The target is a DUF1579 domain-containing protein from Cytophagales.

Target sequence: MLEDFDFLIGQWKVINNRLKSWMSDCHEWYQFESQHTEKKHSLGSGNFAVHQYVFNHALYERSILRKFNDHHQFWEINRMDQMSSLALQSLKGTFWKNKGSFISRGLLNEQEILVWAEWTKVNSNFAYWEQSVSNDNGATWELNWIMDFKRIS

Starting minibinder sequence: ESKFSEEAEERFKDLLSRAAGGSEKARELAKEALERFREELAAVLASSSSSSSSSSSSSSTARELYFLVALVAFEFYEALEKLDEEDD

Backbone model:
């Protein structure tokens, strides 16, 4: 539904937990804080988000553009991240109740992978996002990034 | 477990119905997606049945079903986009 991401409109403090090395049987995680700003396009059928964080004393940005396909009733999500080693096609998916699941095809170190991102709506002030990857066409999945959203405004 | 699998199938049928609309070719793709979903669902249930003697297996099975729904839906959306590119 076009309003599926309305719960994200505003500003958020985000606690990130991210796996240090992906698809390498790594069990070591690191934590960092970020800020997320979400806006709805006033005349469009989508939304835009900017996610900012600091790594090694430099500011980095992740931009997210989401478009709803009215014809086939799914979201197309495009991400651009200055730190990402993933080369992804658009993520596709929908919400069912309080959970939204989105999948993309991509490359990690020249290996073909699937990426699975999931949103969980908790209430107006809290939400969760997680990302997993698969290098065996979805038979197994490695969780590699968790975001805990707490609303600022 | 059979409650979780029934919910997953119901959710997937609803998703396919909304996405296919009235197109005959899209409905045929939806039938293929549903058949694949049922085959994969049977495999998930067979695997969990061999380990379902523990109560924690029901939450692991639920996550596997959510992955299955998301993955098969994604492949269906890709097929719909290709169909739209061919239909003029």
């Amino acid at each position: 539904m076009l309003e599926d991401f309305d719960f994200l409109i505003g500003q958020w403090k985000v606690i990130n937990n991210r796996l240090k090395s992906w698809m390498s049987d790594c069990h070591e995680w690191y934590q960092f804080e970020s800020q997320h700003t979400e806006k709805k396009h006033s005349l469009g059928s989508g939304n835009f988000a900017v996610h900012q964080y600091v790594f090694n004393h430099a500011l980095y940005e992740r931009s997210i553009l989401r478009k709803f396909n009215d014809h086939h009733q799914f979201w197309e999500i495009n991400r651009m991240d200055q730190m990402s080693s993933l080369a992804l096609q658009s993520l596709k998916g929908t919400f069912w109740k309080n959970k939204g699941s989105f999948i993309s095809r991509g490359l990690l170190n020249e290996q073909e992978i699937l990426v699975w991102a999931e949103w969980t709506k908790v209430n107006s002030n809290f939400a969760y996002w997680e990302q997993s990857v698969s290098n065996d066409n979805g038979a197994t999945w490695e969780l590699n990034w968790i975001m805990d959203f707490k609303r600022i405004s | 477990e059979s409650k979780f699998s029934e919910e997953a199938e119901e959710r997937f049928k609803d998703l396919l119905s909304r996405a296919a609309g009235g197109s005959e070719k899209a409905r045929e793709l939806a039938k293929e997606a549903l058949e694949r979903f049922r085959e994969e669902l049977a495999a998930v249930l067979a695997s969990s049945s061999s380990s379902s003697s523990s109560s924690s297996s029901s939450s692991s099975t639920a996550r596997e079903l959510y992955f299955l729904v998301a993955l098969v839906a994604f492949e269906f959306y890709e097929a719909l986009e290709k169909l739209d590119e061919e239909d003029d």

All structures and effects on binding described here are computed predictions rather than measurements.

Problem: Binder Y77, in the third helix, lies against target F74 and K92. What happens on swapping Y to F at position 77?

Solution: Predicted binding is essentially unchanged, so the starting design stays. F77 keeps those contacts and also reaches target G93 and T94, which suggests that the hydroxyl is dispensable.

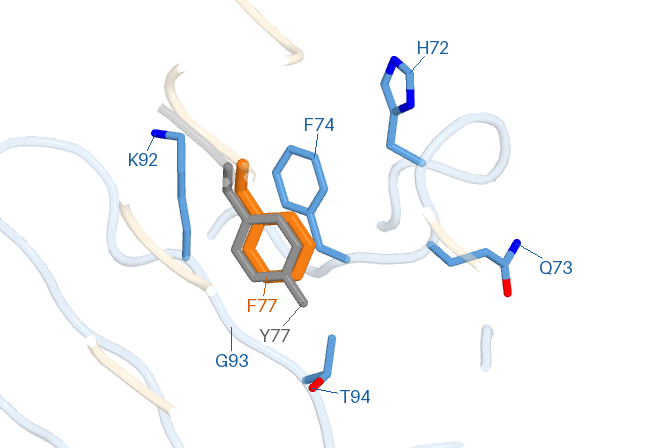
Y to F at position 77 near target F74, K92, G93 and T94, with the old side chain gray, the new one orange and target residues blue. The close-ups each come from a single predicted structure, whose polar contacts are dashed; the text counts only contacts that most of the models share.

Problem: Binder A73, in the same helix, has no lasting contact with the target. Does A to S at position 73 matter?

Solution: It makes no real difference to the prediction and is not kept. The serine finds no steady partner on the target either.

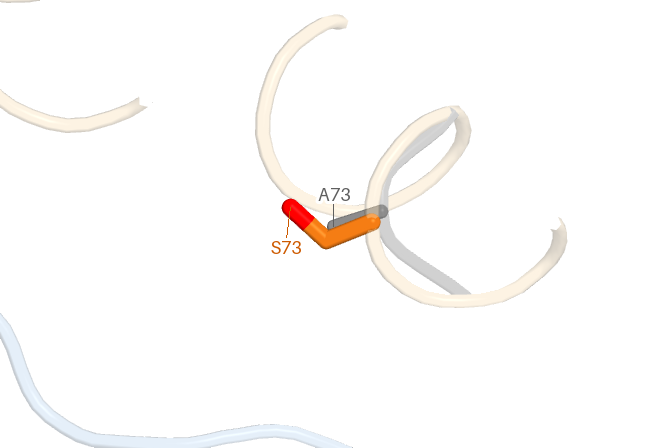
A to S at position 73, with no target residue near enough to draw.

Problem: Binder R11, in the first helix, touches target W96. Binder E81 meets target F74 and forms a salt bridge with K92, but sits near the negative E76. What follows from R to N at position 11 with E to L at position 81?

Solution: This variant is a better predicted binder and becomes the best design so far. N11 still touches W96, while L81 rests on target F74 and K92. Leucine gives up the salt bridge, but it probably relieves repulsion from E76 and suits the neighboring aromatic ring. Neither swap is tested alone, so the credit cannot be divided.

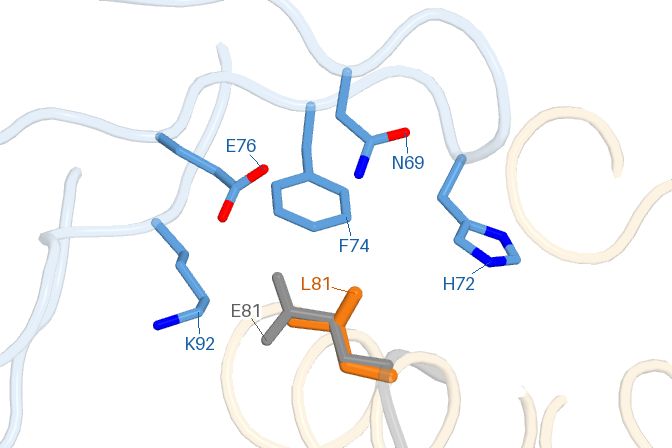
E to L at position 81, beside target F74, E76 and K92.

Problem: Binder Y66, in the third helix, contacts target W96 and K99. How does Y to R at position 66 fare?

Solution: The result is a predicted gain, and R66 is carried forward. It leaves W96 and forms a salt bridge with target E118, which plausibly outweighs lying against the positive K99. Nearby contacts shift too: binder F67 reaches target I103 as binder L71 loses it, and binder E78 moves its close contact from target R105 to K92, adding a salt bridge there.

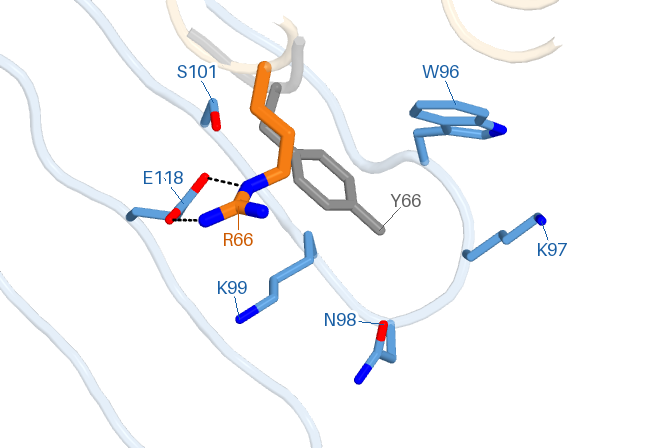
Y to R at position 66, among target W96, K99 and E118.

Problem: Binder A8 only grazes target W96, and binder L80 leans on H72 in a target loop. What comes of A to D at position 8 plus L to H at position 80?

Solution: The pair brings a large predicted loss and is dropped. The binder can no longer be placed reliably on the target, so there are no new contacts to interpret. A charge beside W96 or a more polar partner for H72 could be responsible.

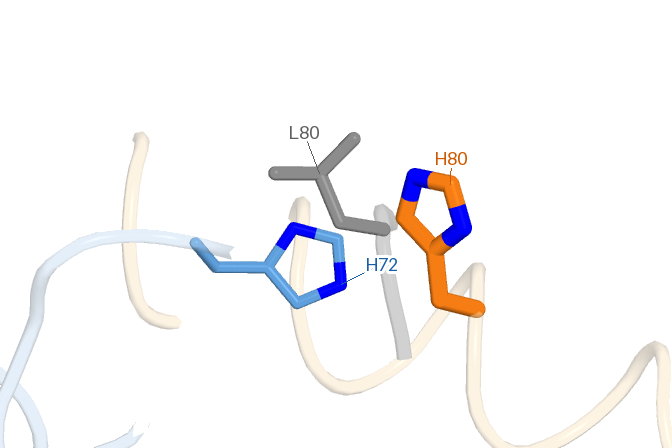
L to H at position 80, next to target H72.

Problem: Binder S52 sits in a serine-rich loop without steady target contact. What does S to G at position 52 do?

Solution: Predicted binding stays level, and the serine remains. Glycine generally allows more backbone freedom, but it too makes no lasting contact with the target here.

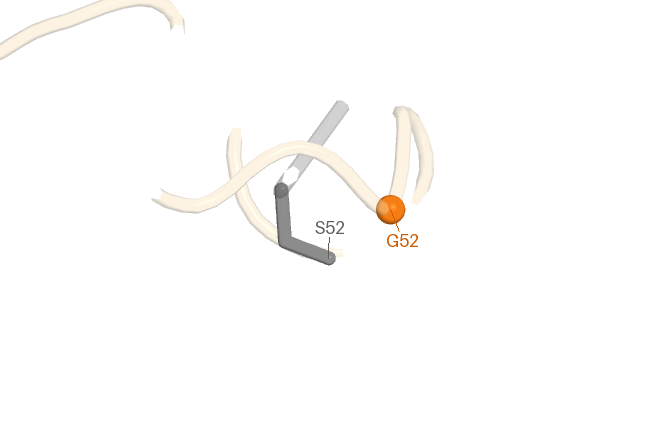
S to G at position 52, with the old binder laid onto the new pose and no target residue near enough to draw.

Problem: Binder R63, in the third helix, lies on target W116 and pairs with E130. What is the effect of R to K at position 63?

Solution: The variant roughly ties with the best design so far, which keeps its arginine. K63 preserves both interactions, so a long side chain with a positive tip seems sufficient.

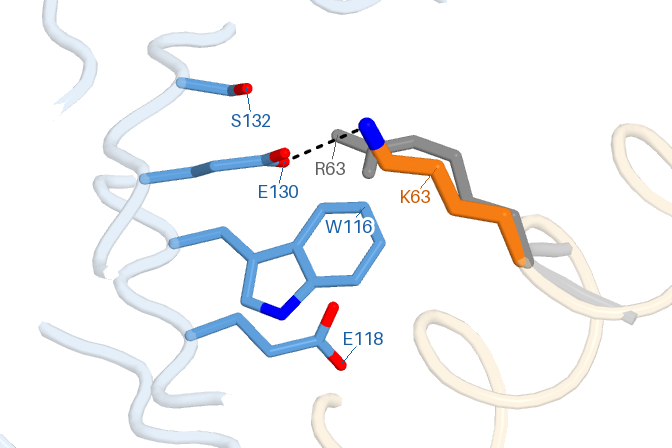
R to K at position 63, by target W116 and E130.

Problem: Binder F74 nestles against target K92, I103, S104 and R105. How does the prediction respond to F to Y at position 74?

Solution: There is no appreciable change, and the swap is set aside. Y74 touches the same residues, although binder E78 loses its salt bridge to target R105. The site appears to accommodate a hydroxyl without rewarding it.

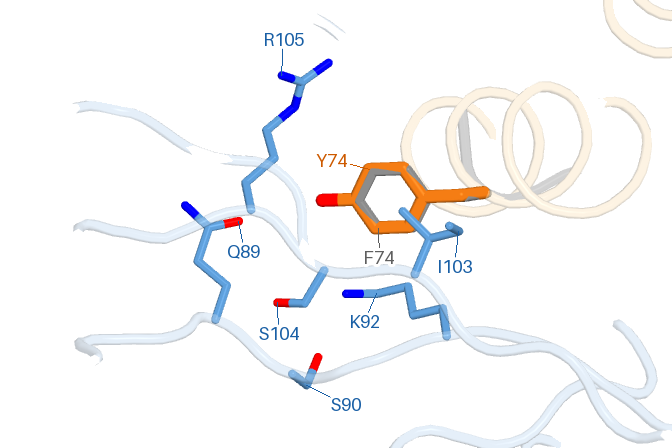
F to Y at position 74, near target K92, I103, S104 and R105.

Problem: Binder A19 makes a backbone hydrogen bond to target H72, and binder Y77 now covers target F74, K92 and G93. What about A to Q at position 19 together with Y to V at position 77?

Solution: This is a poorer predicted binder and is not adopted. Q19 still hydrogen bonds to H72, but V77 reaches only target F74. Binder R66 settles against target E118, while binder F67 loses target I103 and G138, and binder E78 loosens against target K92. Valine may be too short for this surface, and it favors helices less, though Q19 could also contribute.

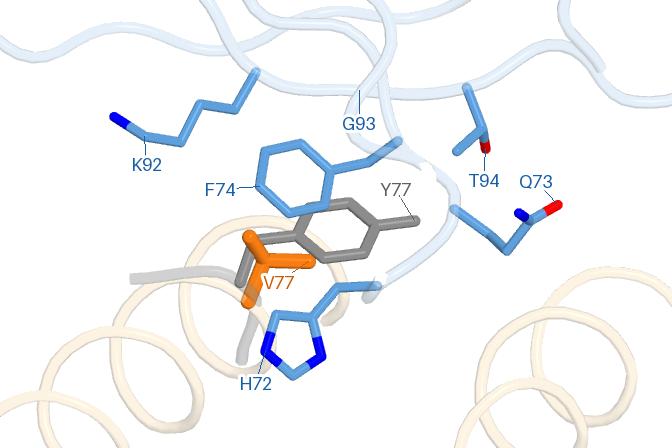
Y to V at position 77, facing target F74, K92 and G93.

Problem: Binder Y77 contacts target F74, K92 and G93 in a design that now carries N11, R66 and L81. What does Y to F at position 77 do in this setting?

Solution: Again the predicted effect is neutral, and tyrosine stays. F77 adds target T94, which binder L15 also reaches. Extra contacts evidently need not bring a predicted gain.

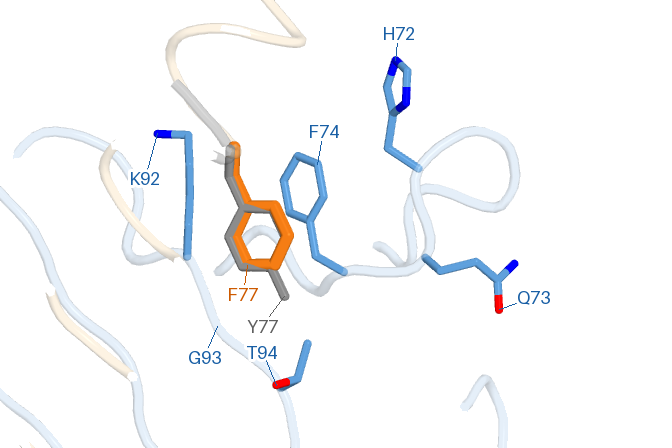
Y to F at position 77, alongside target F74, K92, G93 and T94.

Problem: Binder F74 touches target K92, I103, S104 and R105, and binder Y77 touches target F74, K92 and G93. What results from F to K at position 74 combined with Y to F at position 77?

Solution: Predicted binding holds about steady, and neither swap is retained. F77 again adds target T94, whereas K74 rests only on I103 and brings a positive charge near R105. The contacts do not explain why this costs so little, but a ring at binder position 74 appears optional, at least alongside F77.

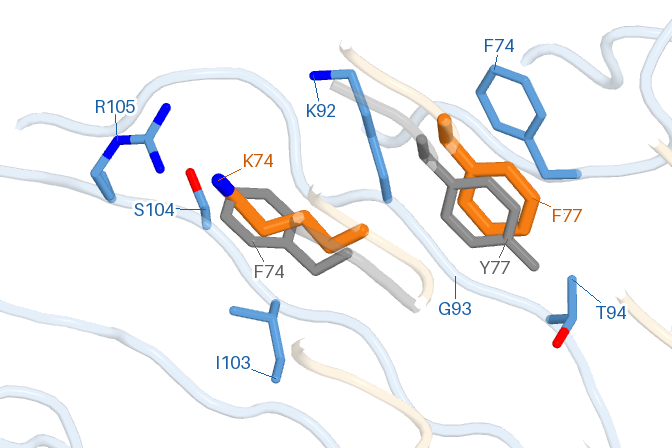
F to K at position 74 and Y to F at position 77, near target F74, K92, T94, I103 and R105.

Problem: Binder Y77 lies across target F74, K92 and G93, while binder D84 touches and hydrogen bonds to target H72. How do Y to M at position 77 and D to P at position 84 fare together?

Solution: They produce a predicted loss and are discarded. M77 keeps the tyrosine's contacts, but P84 lets go of H72. The salt bridges from binder R63 to target E130 and binder E78 to target K92 vanish, although binder R66 and L71 gain contact with target E118 and I103, respectively. Proline is a plausible cause, since it removes the hydrogen bond and tends to disrupt helices, but methionine cannot be ruled out.

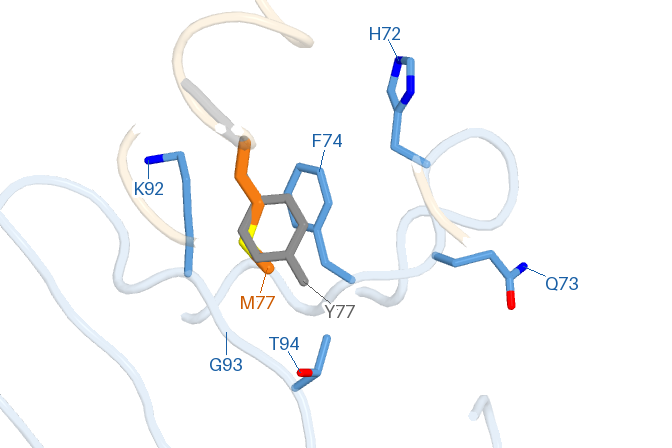
Y to M at position 77, opposite target F74, K92 and G93.

Problem: Binder E78 forms salt bridges with target K92 and R105, and binder D84 hydrogen bonds to target H72. What happens with E to Q at position 78 and D to L at position 84?

Solution: The variant is a far poorer predicted binder, with no trustworthy bound arrangement, and is rejected. Glutamine cannot form salt bridges, and a leucine side chain cannot hydrogen bond. Losing both acids may unmoor this end of the helix, though their separate shares are unknown.

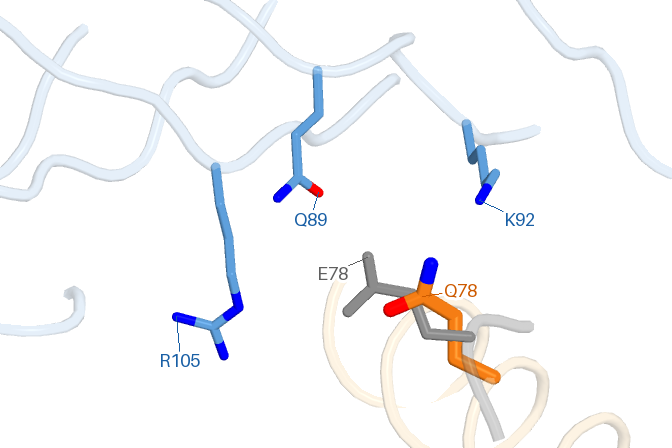
E to Q at position 78, near target K92 and R105.

Problem: Binder E7, in the first helix, lies against target W96 and pairs with K97. What does E to W at position 7 bring?

Solution: A predicted loss follows, so glutamate stays. W7 still touches W96, but the salt bridge is gone. A large aromatic side chain apparently does not make up for the missing charge pair.

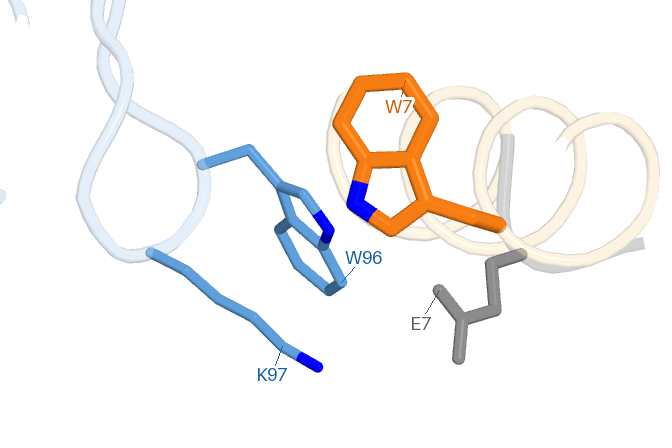
E to W at position 7, beside target W96 and K97.

Problem: Binder F67, in the third helix, contacts target I103, W116, G138 and W141. What is the outcome of F to L at position 67?

Solution: Leucine gives a better predicted binder, which becomes the best design so far. L67 keeps only the tryptophans, while binder L71, a helical turn away, gains target I103 and W141. The smaller side chain probably lets the two leucines fit this hydrophobic patch together.

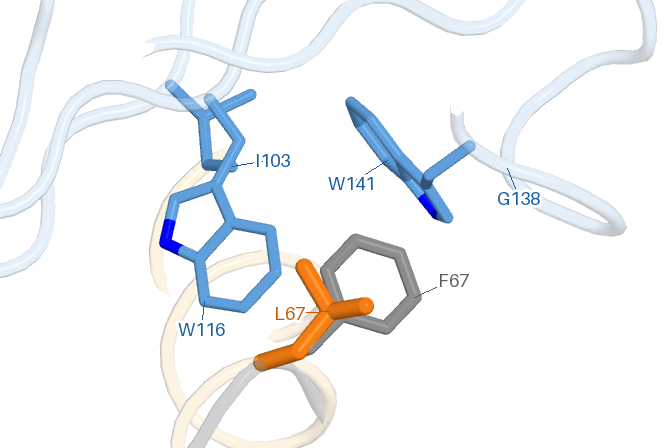
F to L at position 67, among target I103, W116, G138 and W141.

Problem: Binder R63 still contacts target W116 and E130. With L67 now nearby, what does R to K at position 63 do?

Solution: The prediction hardly moves, and arginine is retained. Lysine again keeps both the W116 contact and the E130 salt bridge, so the two residues look interchangeable.

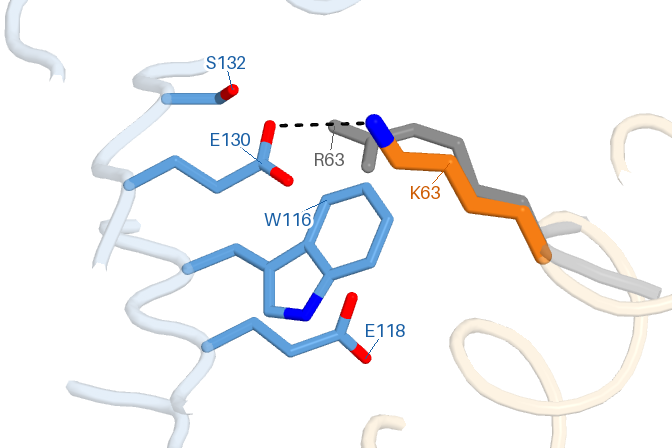
R to K at position 63, near target W116 and E130.

The best design overall is a far better predicted binder than the start, with a confidently modelled interface. It carries R to N at position 11, Y to R at position 66, F to L at position 67 and E to L at position 81.

Final sequence: ESKFSEEAEENFKDLLSRAAGGSEKARELAKEALERFREELAAVLASSSSSSSSSSSSSSTARELRLLVALVAFEFYEALLKLDEEDD

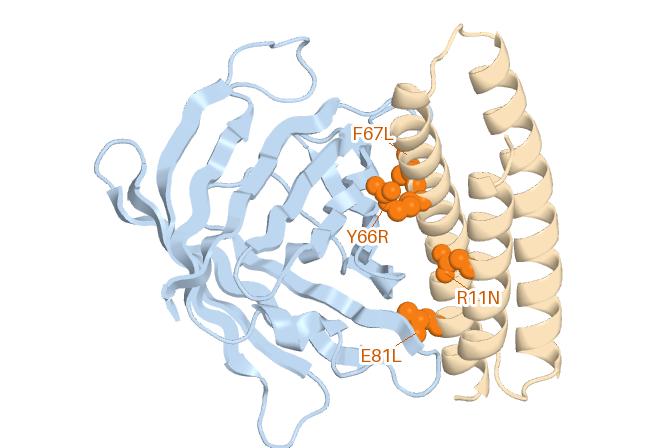
The whole final complex, with the target pale blue, the binder pale orange and side chains that differ from the start as orange spheres.

The predictions favor a binder whose third helix lays nonpolar side chains across the target's strands. Binder L67, A70 and L71 cover the patch formed by target I103, W116 and W141, with leucine preferred to phenylalanine at 67. Target F74 and K92 take tyrosine or phenylalanine at binder position 77, and leucine at 81, though that swap was tested only with N11. Binder position 74 is tolerant, accepting tyrosine or, alongside F77, lysine.

Around these contacts, the predictions favor complementary charges: arginine or lysine at binder position 63 for target E130, arginine at 66 for E118, and glutamate at 7 for K97. Binder E78 pairs with target K92 and R105, and binder E75 also meets R105. Target H72 is held by binder L80, D84 and the backbone of A19, while binder N11 and R18 touch target W96 and Q73, respectively.

The predictions argue against trading binder E7 for tryptophan. They also disfavor these binder pairs, whose members were never separated: Q19 with V77, M77 with P84 and, most strongly, D8 with H80 and Q78 with L84. Small swaps away from the interface, at binder positions 52 and 73, offer no predicted benefit.